K95 was the residue to notice first on this target: a lysine in an exposed strand, with the acids E96, E98 and E100 close behind it in sequence. A binder here met one positive charge set among several negative ones. The hydrophobic residues I97 and F99 lay in the same stretch, and G101 followed it. A second patch, the loop from P2 to S9, offered P2, F3 and F5 for packing, and D6 and the chain's own backbone for hydrogen bonds.

The target was a Schlafen AlbA-2 domain-containing protein from the Bacteroidota/Chlorobiota group. The binder was an antibody Fv with a heavy chain (HC) and a light chain (LC). Structures and binding outcomes alike were computed, not measured, so every effect below is a prediction. Residues were numbered sequentially along each chain.

Target sequence: MPFSFDLNSQGYLKKRESFDLEYKQNFQLGDNLLKYIKTMVGMANNRGGEIVFGIKDSLHIPLGMTNNKFISTDPKTIDAKIREYFEPSLKWEAKEIEFEGKTFGLISVREAQEKPVL

Starting binder: VH: QVQLVQSGAEVKKPGSSVKVSCKASGGSISNFGISWVRQAPGQGLEWMGGIHLSKDALNYAQKFQGRVTITADESTSTAYMELSSLRSEDTAVYYCAREDKVDKSIFFGVWGQGTTVTVSS VL: QSVLTQPPSVSEAPRQRVTISCSGSSSNIGSNGANWYQQLPGKAPKLLIYYNNFRASGVSDRFSGSKSGTSASLAISGLQSEDEADYYCAATDSSLGSIVFGGGTQLTVL

Co-folded model of the target and the binder:
Amino acid sequence: MPFSFDLNSQGYLKKRESFDLEYKQNFQLGDNLLKYIKTMVGMANNRGGEIVFGIKDSLHIPLGMTNNKFISTDPKTIDAKIREYFEPSLKWEAKEIEFEGKTFGLISVREAQEKPVL
Amino acid sequence: QVQLVQSGAEVKKPGSSVKVSCKASGGSISNFGISWVRQAPGQGLEWMGGIHLSKDALNYAQKFQGRVTITADESTSTAYMELSSLRSEDTAVYYCAREDKVDKSIFFGVWGQGTTVTVSS
Amino acid sequence: QSVLTQPPSVSEAPRQRVTISCSGSSSNIGSNGANWYQQLPGKAPKLLIYYNNFRASGVSDRFSGSKSGTSASLAISGLQSEDEADYYCAATDSSLGSIVFGGGTQLTVL
């Protein structure tokens, strides 16, 4: 099932990070972007998955993103970076989510049809 | 968590106006949009319009343009919907709802309890 | 006439699976996806599914949603008597600049 806001009584996400679900507070460019891309490729070589931006990792608190880098980054820029390092068969998309007045980023990655993506 | 509490039931005469309030708790009303949705007895849901203070956004459904006024007061965390020139067909339950969004798709994550407005002579 | 088209009623036996269809257009479901609400008798609507298949907090995984082209579907598995309610699909319509709803579907669990 895709990511959703399923919260406990304290307002923290119930679902833990896993091989197919990763939480980050903010989207960053540079070396961090390369780390996200490696995660995306790992998800594609498995069963797909999601990276959620706006979640405080240690407590899974849905605080929202505190910068606008995810929203302001053209997905084509990310796609170009993927192609620079890996074979281009990754099916993925980016979405902006507004929830309780806070903004989140979602990267969704489909399972690759031709594995492995190298 | 955000909760929305609406003003009480109203009985109105044709030609008058009604103003329903929607008070938000657990969050600032300036940070999210508020929509108004009504439901006549035995009928479906009908969107009337919405307001988002921090985006400076105010939209009305075409059917209600000219009769509905939606406002909000940040200092009291309260949104208002006023419907003028009431007719018997305006008898309905009026709901406020918090707007959440994925990309351009708006959905209603939290609803007020509803306010019954009865228009009768 | 509702902008989105739903069957007026559906019924199915306990513990079985039912689907509720919602037909729209490219300006609403096609471009922006669909949302689903449950309305129990005398209660305010409650969000079940948003943006096609995202489940709202506290909603059982017996509820699922999908989209195909300009149509959406809500599936309820393991039907229980407490699932008897009215179900509404909804979408943002970019052409109308508004939120549109289906006419609602009354679910009976026989």
């Amino acid at each position: 099932m895709p990511f959703s806001f399923d919260l406990n009584s304290q307002g923290y996400l119930k679902k833990r990070e896993s091989f197919d679900l990763e939480y980050k507070q903010n989207f960053q460019l540079g070396d961090n972007l390369l780390k996200y891309i490696k995660t995306m490729v790992g998800m594609a070589n498995n069963r797909g998955g999601e990276i959620v931006f706006g979640i405080k990792d240690s407590l899974h608190i849905p605080l929202g993103m505190t910068n606008n880098k995810f929203i302001s980054t053209d997905p084509k820029t990310i796609d170009a970076k993927i192609r620079e390092y890996f074979e281009p068969s990754l099916k993925w998309e980016a979405k902006e989510i507004e929830f309780e007045g806070k903004t989140f980023g979602l990267i969704s990655v489909r399972e690759a049809q031709e594995k492995p993506v190298l | 968590q955000v909760q929305l509490v609406q003003s009480g039931a109203e009985v109105k005469k044709p030609g008058s106006s009604v103003k329903v309030s929607c008070k938000a708790s657990g969050g600032s009303i300036s940070n999210f949009g508020i929509s108004w949705v009504r439901q006549a007895p035995g009928q479906g849901l009908e969107w009337m319009g919405g307001i988002h203070l921090s985006k400076d956004a105010l939209n009305y459904a075409q059917k209600f343009q000219g009769r509905v006024t939606i406002t909000a007061d940040e200092s009291t965390s309260t949104a208002y919907m006023e419907l003028s020139s009431l007719r018997s067909e305006d008898t309905a339950v009026y709901y406020c709802a918090r707007e959440d969004k994925v990309d351009k798709s708006i959905f209603f994550g939290v609803w007020g309890q509803g306010t019954t407005v009865t228009v009768s002579s | 006439q509702s902008v989105l088209t739903q069957p007026p009623s559906v019924s199915e036996a306990p513990r079985q699976r039912v689907t509720i269809s919602c037909s729209g257009s490219s300006s609403n479901i096609g471009s922006n996806g669909a949302n689903w609400y449950q309305q129990l008798p005398g209660k305010a609507p409650k969000l079940l599914i948003y943006y096609n298949n995202f489940r709202a907090s506290g909603v059982s995984d017996r509820f699922s949603g999908s989209k195909s082209g300009t149509s959406a579907s809500l599936a309820i598995s393991g039907l229980q008597s407490e699932d008897e309610a009215d179900y509404y699909c909804a979408a943002t319509d970019s052409s109308l600049g508004s939120i549109v709803f289906g006419g609602g579907t009354q679910l009976t669990v026989l």

In the starting model, the HC covered the strand. HC K55 formed a salt bridge with target E98, HC R98 formed one with E100, and HC K101, V102 and D103 ran along K95 to E98. The LC covered the loop, with F54 on P2 and L106, and S57 hydrogen-bonded to F5, D6 and L7.

Each variant below was compared with the parent sequence, meaning the best design up to that point.

Variant 1: HC position 102

The binder with V to I at HC position 102 was predicted to bind the target less avidly than the parent sequence. This residue sat in CDR-H3, where V102 packed on target K95 and I97, and I102 kept both contacts. HC D103 even gained a salt bridge with K95. The losses came on the LC: F54 moved from P2 to M1, and backbone hydrogen bonds from R55 to S4 and from S57 to F5 disappeared. Perhaps the bulkier isoleucine fitted less well and shifted the binder slightly. The parent sequence kept V102.

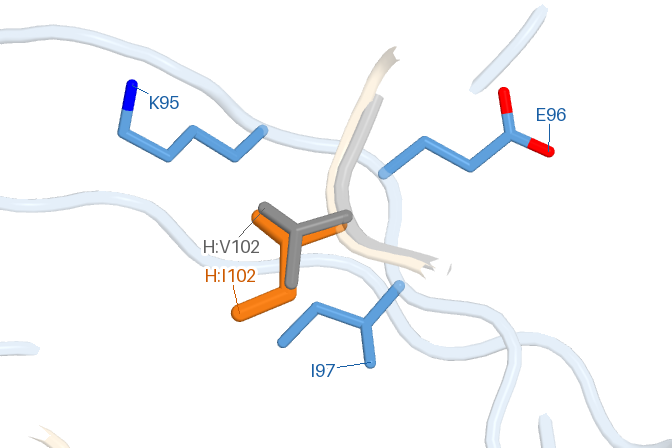
V to I at HC position 102, with the old side chain in gray, the new one in orange, and target residues K95, E96 and I97 in blue. Dashes in these pictures mark polar contacts in a single prediction; the text goes by what most predictions agree on, which may be fewer bonds.

Variant 2: HC positions 102 and 103, LC position 54

With V to K at HC position 102, D to N at HC position 103 and F to G at LC position 54, the binder was expected to bind far less tightly. In the parent sequence, V102 packed on K95 and I97, D103 hydrogen-bonded to E96, and LC F54 packed on P2 and L106. The variant could not be placed reliably on the target, so its new contacts could not be read. One likely problem was a lysine at position 102 facing target K95, like charge against like. The three replacements were not separated, and none was kept.

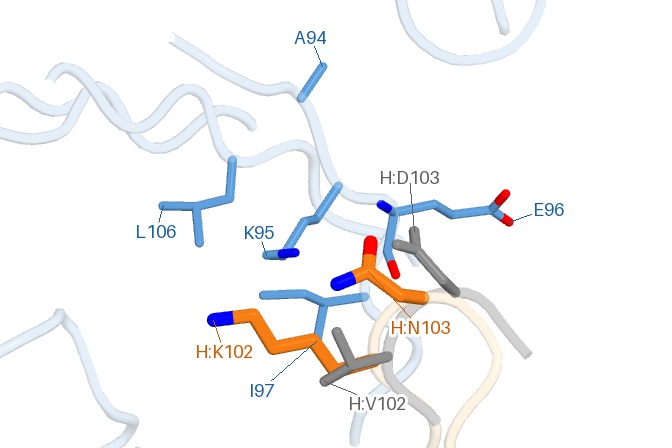
V to K and D to N at HC positions 102 and 103, laid onto the earlier design's pose, with target residues A94, K95, E96, I97 and L106.

Variant 3: LC position 96

When L to S was made at LC position 96, predicted binding to the target was better. The residue sat in CDR-L3, and neither leucine nor serine held a steady contact with the target. The contacts therefore did not explain the gain. S96 was carried forward into the parent sequence.

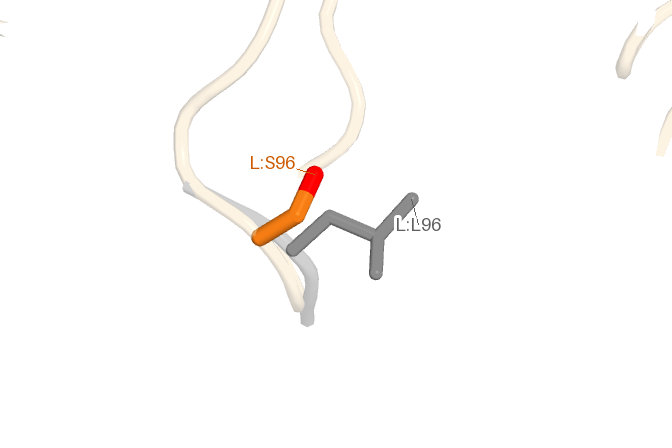
L to S at LC position 96, with no target residue close enough to be drawn.

Variant 4: HC position 102 and LC position 57

With V to P at HC position 102 and S to R at LC position 57, the binder was modelled as binding the target far more loosely. S57, in CDR-L2, had used its small side chain to hydrogen-bond to D6 and to the backbone of F5 and L7. V102 had packed on K95 and I97. No dependable placement emerged for the variant. A long, charged arginine probably could not take over from a compact serine at the loop, though the pair left the blame undivided. Both replacements were dropped.

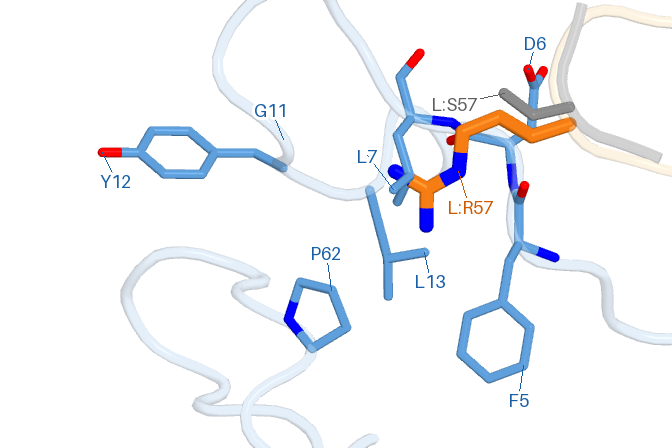
S to R at LC position 57, laid onto the earlier design's pose, with target residues F5, D6, L7, G11, Y12, L13 and P62.

Variant 5: HC position 103, LC positions 51 and 56

With D to R at HC position 103, Y to A at LC position 51 and A to I at LC position 56, the complex with the target was predicted to be far less stable. D103 had packed on K95 and hydrogen-bonded to the backbone of E96, and LC Y51 had also packed on K95. LC A56 had no steady contact. Again the model gave no trustworthy pose. Arginine beside target K95 would set two positive charges together, a plausible cost, but the alanine and isoleucine changes could have contributed. The parent sequence was unchanged.

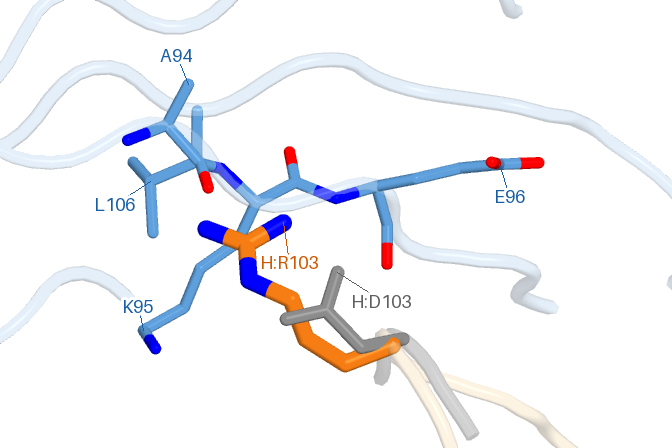
D to R at HC position 103, laid onto the earlier design's pose, with target residues A94, K95, E96 and L106.

Variant 6: LC positions 53 and 54

The binder with N to D at LC position 53 and F to L at LC position 54 was predicted to bind the target less avidly than the parent sequence. F54 had packed on P2 and L106, whereas L54 packed on M1. D53 grazed M1, where N53 had grazed P2. Two hydrogen bonds were also lost, from the R55 backbone to S4 and from the S57 side chain to the backbone of L7. The poorer result probably reflected this weaker hold on the loop, but the pair did not show which replacement caused it. Neither was kept.

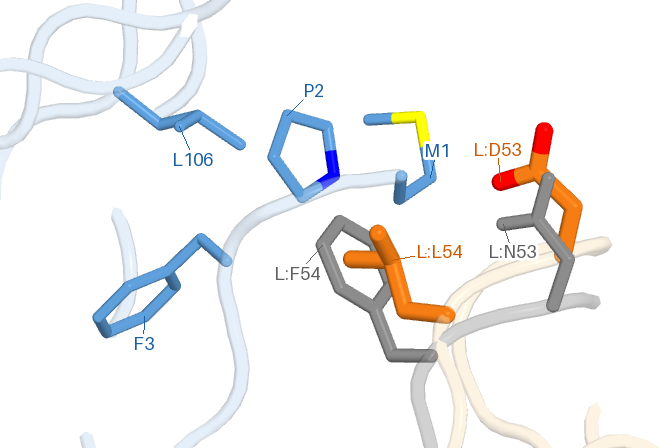
N to D and F to L at LC positions 53 and 54, with target residues M1, P2, F3 and L106.

Variant 7: HC positions 103 and 108

With D to N at HC position 103 and F to L at HC position 108, the binder was expected to bind more tightly. N103 kept everything D103 had done: packing on K95, a backbone-to-backbone hydrogen bond with E96, and a side-chain hydrogen bond to the E96 backbone. Position 108 had no steady target contact before or after. LC F54 gained packing on K95, but the contacts did not show which replacement mattered. N103 and L108 both joined the parent sequence.

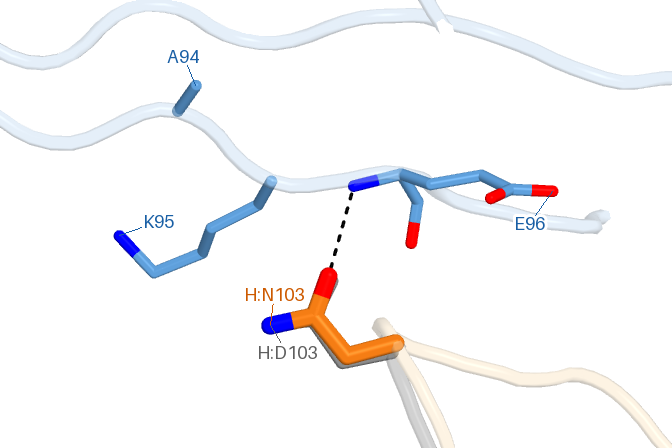
D to N at HC position 103, with target residues A94, K95 and E96.

Variant 8: HC position 56, LC positions 54 and 96

When D to G at HC position 56, F to M at LC position 54 and S to L at LC position 96 were made together, predicted binding to the target was comparable. F54 had packed on P2, K95 and L106, while M54 made only light contact with F3, S4, I97 and L106. Positions 56 and 96 had no steady contact in either form. The last replacement restored the original leucine without a visible penalty, although the other two changes could have masked one. The parent sequence stayed as it was.

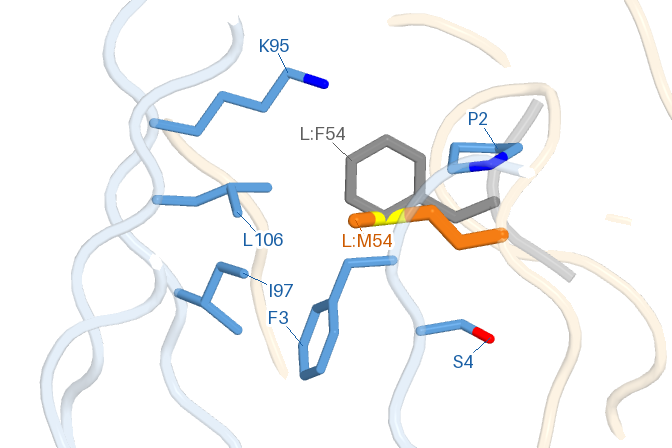
F to M at LC position 54, with target residues P2, F3, S4, K95, I97 and L106.

Variant 9: HC positions 31, 101 and 102

With N to T at HC position 31, K to G at HC position 101 and V to A at HC position 102, the binder was modelled as binding the target far more loosely. K101 had formed a salt bridge with E98, packed on it, and paired with it backbone to backbone. V102 had packed on K95 and I97, and N31 had only brushed G101. The variant had no reliable pose. Glycine has no side chain to offer E98 a positive charge, which probably hurt, but the three effects were not separated. None was adopted.

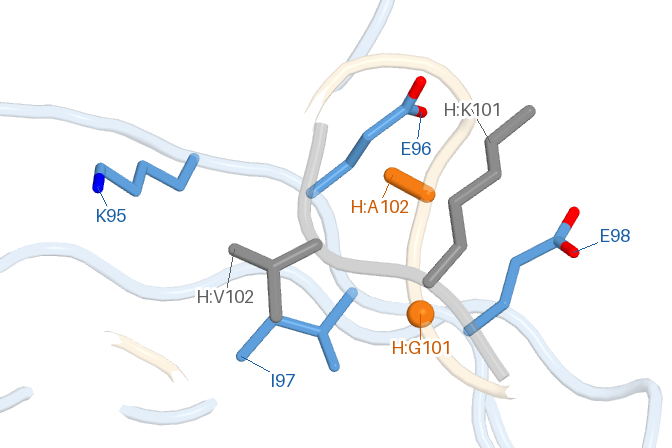
K to G and V to A at HC positions 101 and 102, with target residues K95, E96, I97 and E98.

Variant 10: HC position 31

With N to Y at HC position 31, the complex with the target was predicted to be about as stable as before. N31, in CDR-H1, had only brushed G101, and Y31 packed on it more firmly. The larger aromatic ring probably supplied that contact, yet it brought no clear benefit. N31 was retained.

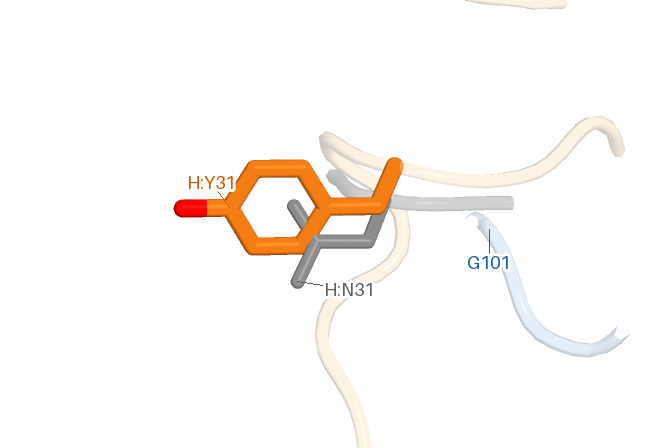
N to Y at HC position 31, with target residue G101.

Variant 11: HC positions 31 and 56

The binder with N to Y at HC position 31 and D to G at HC position 56 was predicted to bind the target about as avidly as the parent sequence. This time Y31 touched G101 only lightly, as N31 had, and position 56 again lacked a steady contact. The backbone of LC G58 gained a hydrogen bond to D6, with no clear effect on the outcome. Neither replacement was kept.

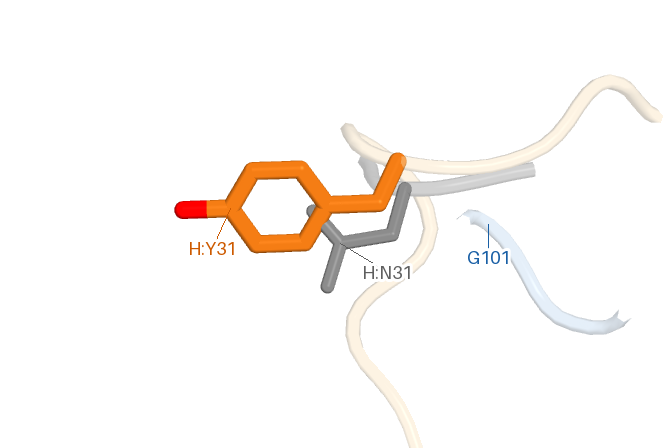
N to Y at HC position 31, with target residue G101.

Variant 12: LC position 53

With N to D at LC position 53, the binder was expected to bind about as tightly as before. D53 packed on P2, which N53 had merely grazed. Proline offers no charge for an aspartate to pair with, which may be why the closer contact added little. N53 stayed.

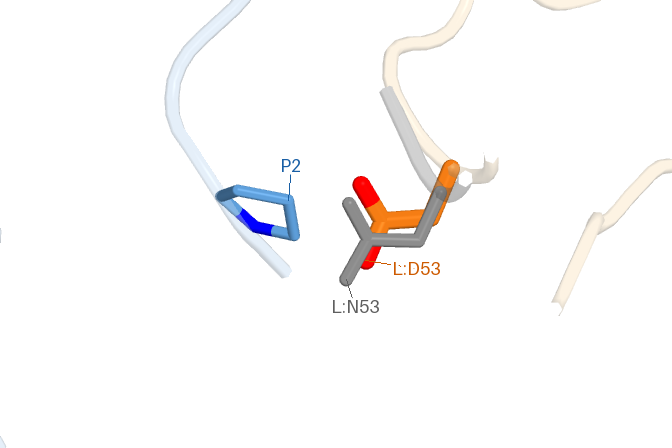
N to D at LC position 53, with target residue P2.

Variant 13: HC position 52

When H to N was made at HC position 52, predicted binding to the target was comparable. This CDR-H2 residue had no steady target contact in either form, consistent with the flat result. H52 stayed in the parent sequence.

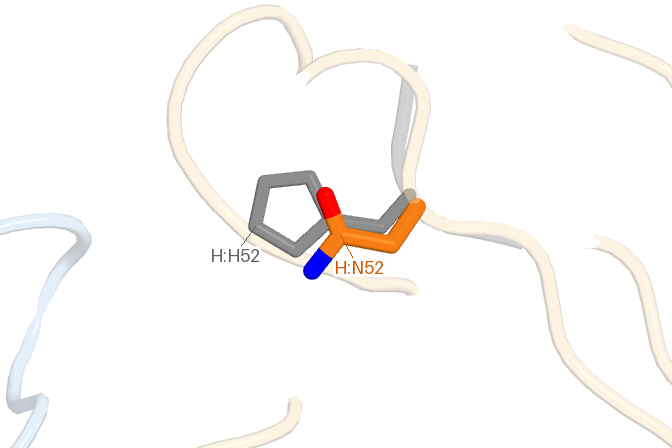
H to N at HC position 52, with no target residue close enough to be drawn.

Variant 14: HC positions 101 and 103, LC position 54

With K to R at HC position 101, N to E at HC position 103 and F to L at LC position 54, the binder was modelled as binding the target more tightly. K101 had formed a salt bridge with E98 alone, whereas R101 formed them with both E96 and E98. E103 kept N103's packing on K95 and its hydrogen bonds to E96. L54 held P2 but gave up K95 and L106, and V102 lost its packing on K95. The second salt bridge was a plausible source of the gain, though the replacements were not tested apart. All three were carried forward.

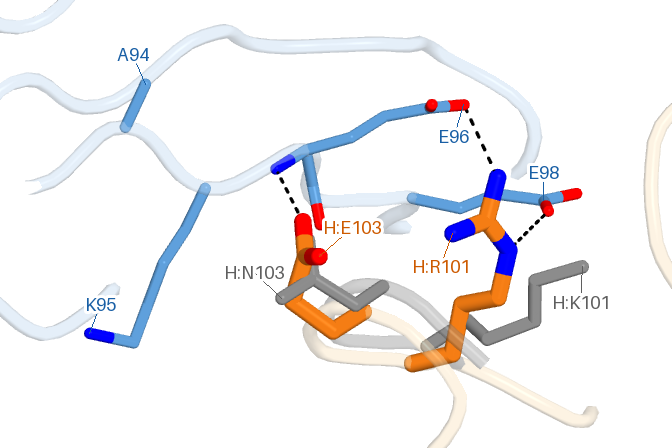
K to R and N to E at HC positions 101 and 103, with target residues A94, K95, E96 and E98.

Variant 15: HC positions 31 and 32, LC position 56

With N to Y at HC position 31, F to K at HC position 32 and A to Y at LC position 56, the complex with the target was predicted to be less stable. Y31 touched G101 more lightly than N31 had, while K32 still packed on it, as F32 had. Y56 brushed F5 and F99, and HC F107 gained packing on F99, but R101 lost its packing on E96. Losing the aromatic ring at position 32 may have contributed, though the three changes were not separated. The parent sequence stood.

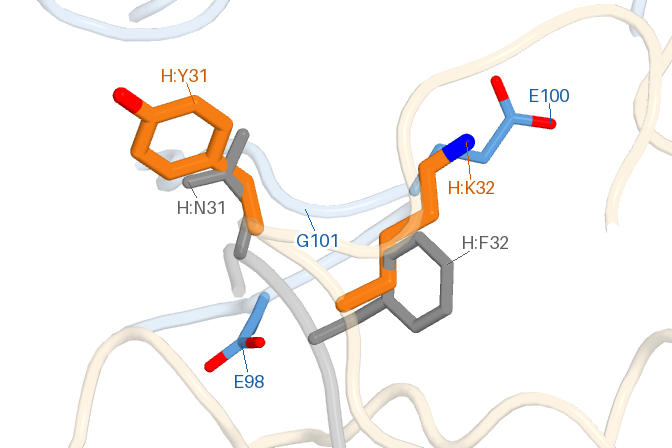
N to Y and F to K at HC positions 31 and 32, with target residues E98, E100 and G101.

The final design

The best design was therefore the parent sequence left by variant 14. It carried K101R, D103E and F108L in the HC, and F54L and L96S in the LC. It was predicted to bind far better than the starting binder.

Final binder: VH: QVQLVQSGAEVKKPGSSVKVSCKASGGSISNFGISWVRQAPGQGLEWMGGIHLSKDALNYAQKFQGRVTITADESTSTAYMELSSLRSEDTAVYYCAREDRVEKSIFLGVWGQGTTVTVSS VL: QSVLTQPPSVSEAPRQRVTISCSGSSSNIGSNGANWYQQLPGKAPKLLIYYNNLRASGVSDRFSGSKSGTSASLAISGLQSEDEADYYCAATDSSSGSIVFGGGTQLTVL

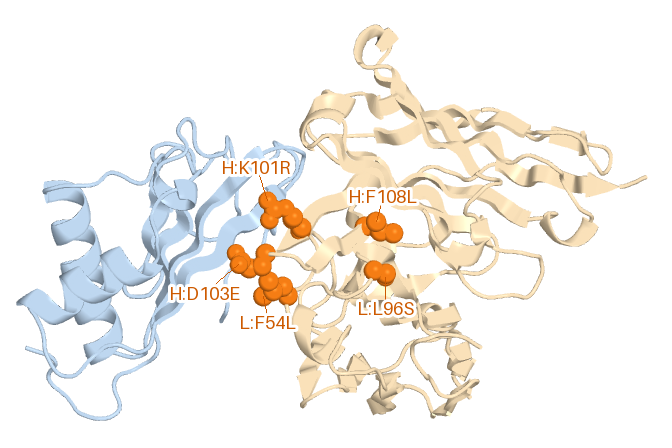
The whole final complex, with the target in pale blue, the binder in pale orange, and the side chains that differ from the start as orange spheres.

What this target wants from a binder

The predictions favored positive charge over the acidic strand. In the final model, HC K55 reached E98, R98 reached E100, and R101 reached both E96 and E98. Arginine at 101 came with a gain and glycine with a large loss, each alongside other changes.

HC position 102 favored valine. Isoleucine alone was worse, and lysine, proline and alanine all appeared in much poorer combinations. Position 103, beside K95, called for a side chain that could hydrogen-bond to the E96 backbone. Aspartate, asparagine and glutamate all did so, while arginine there is best avoided, with the caution that it was tested only in company.

On the loop, a small hydrogen-bonding residue suited LC position 57, where S57 served D6 and L7. LC position 54 seemed to need a hydrophobic side chain on P2, but leucine appeared in both a worse and a better combination, so its value depended on context or partners. HC positions 31, 52 and 56 and LC position 53 offered little from the replacements tried. The gain from serine at LC position 96 remained unexplained.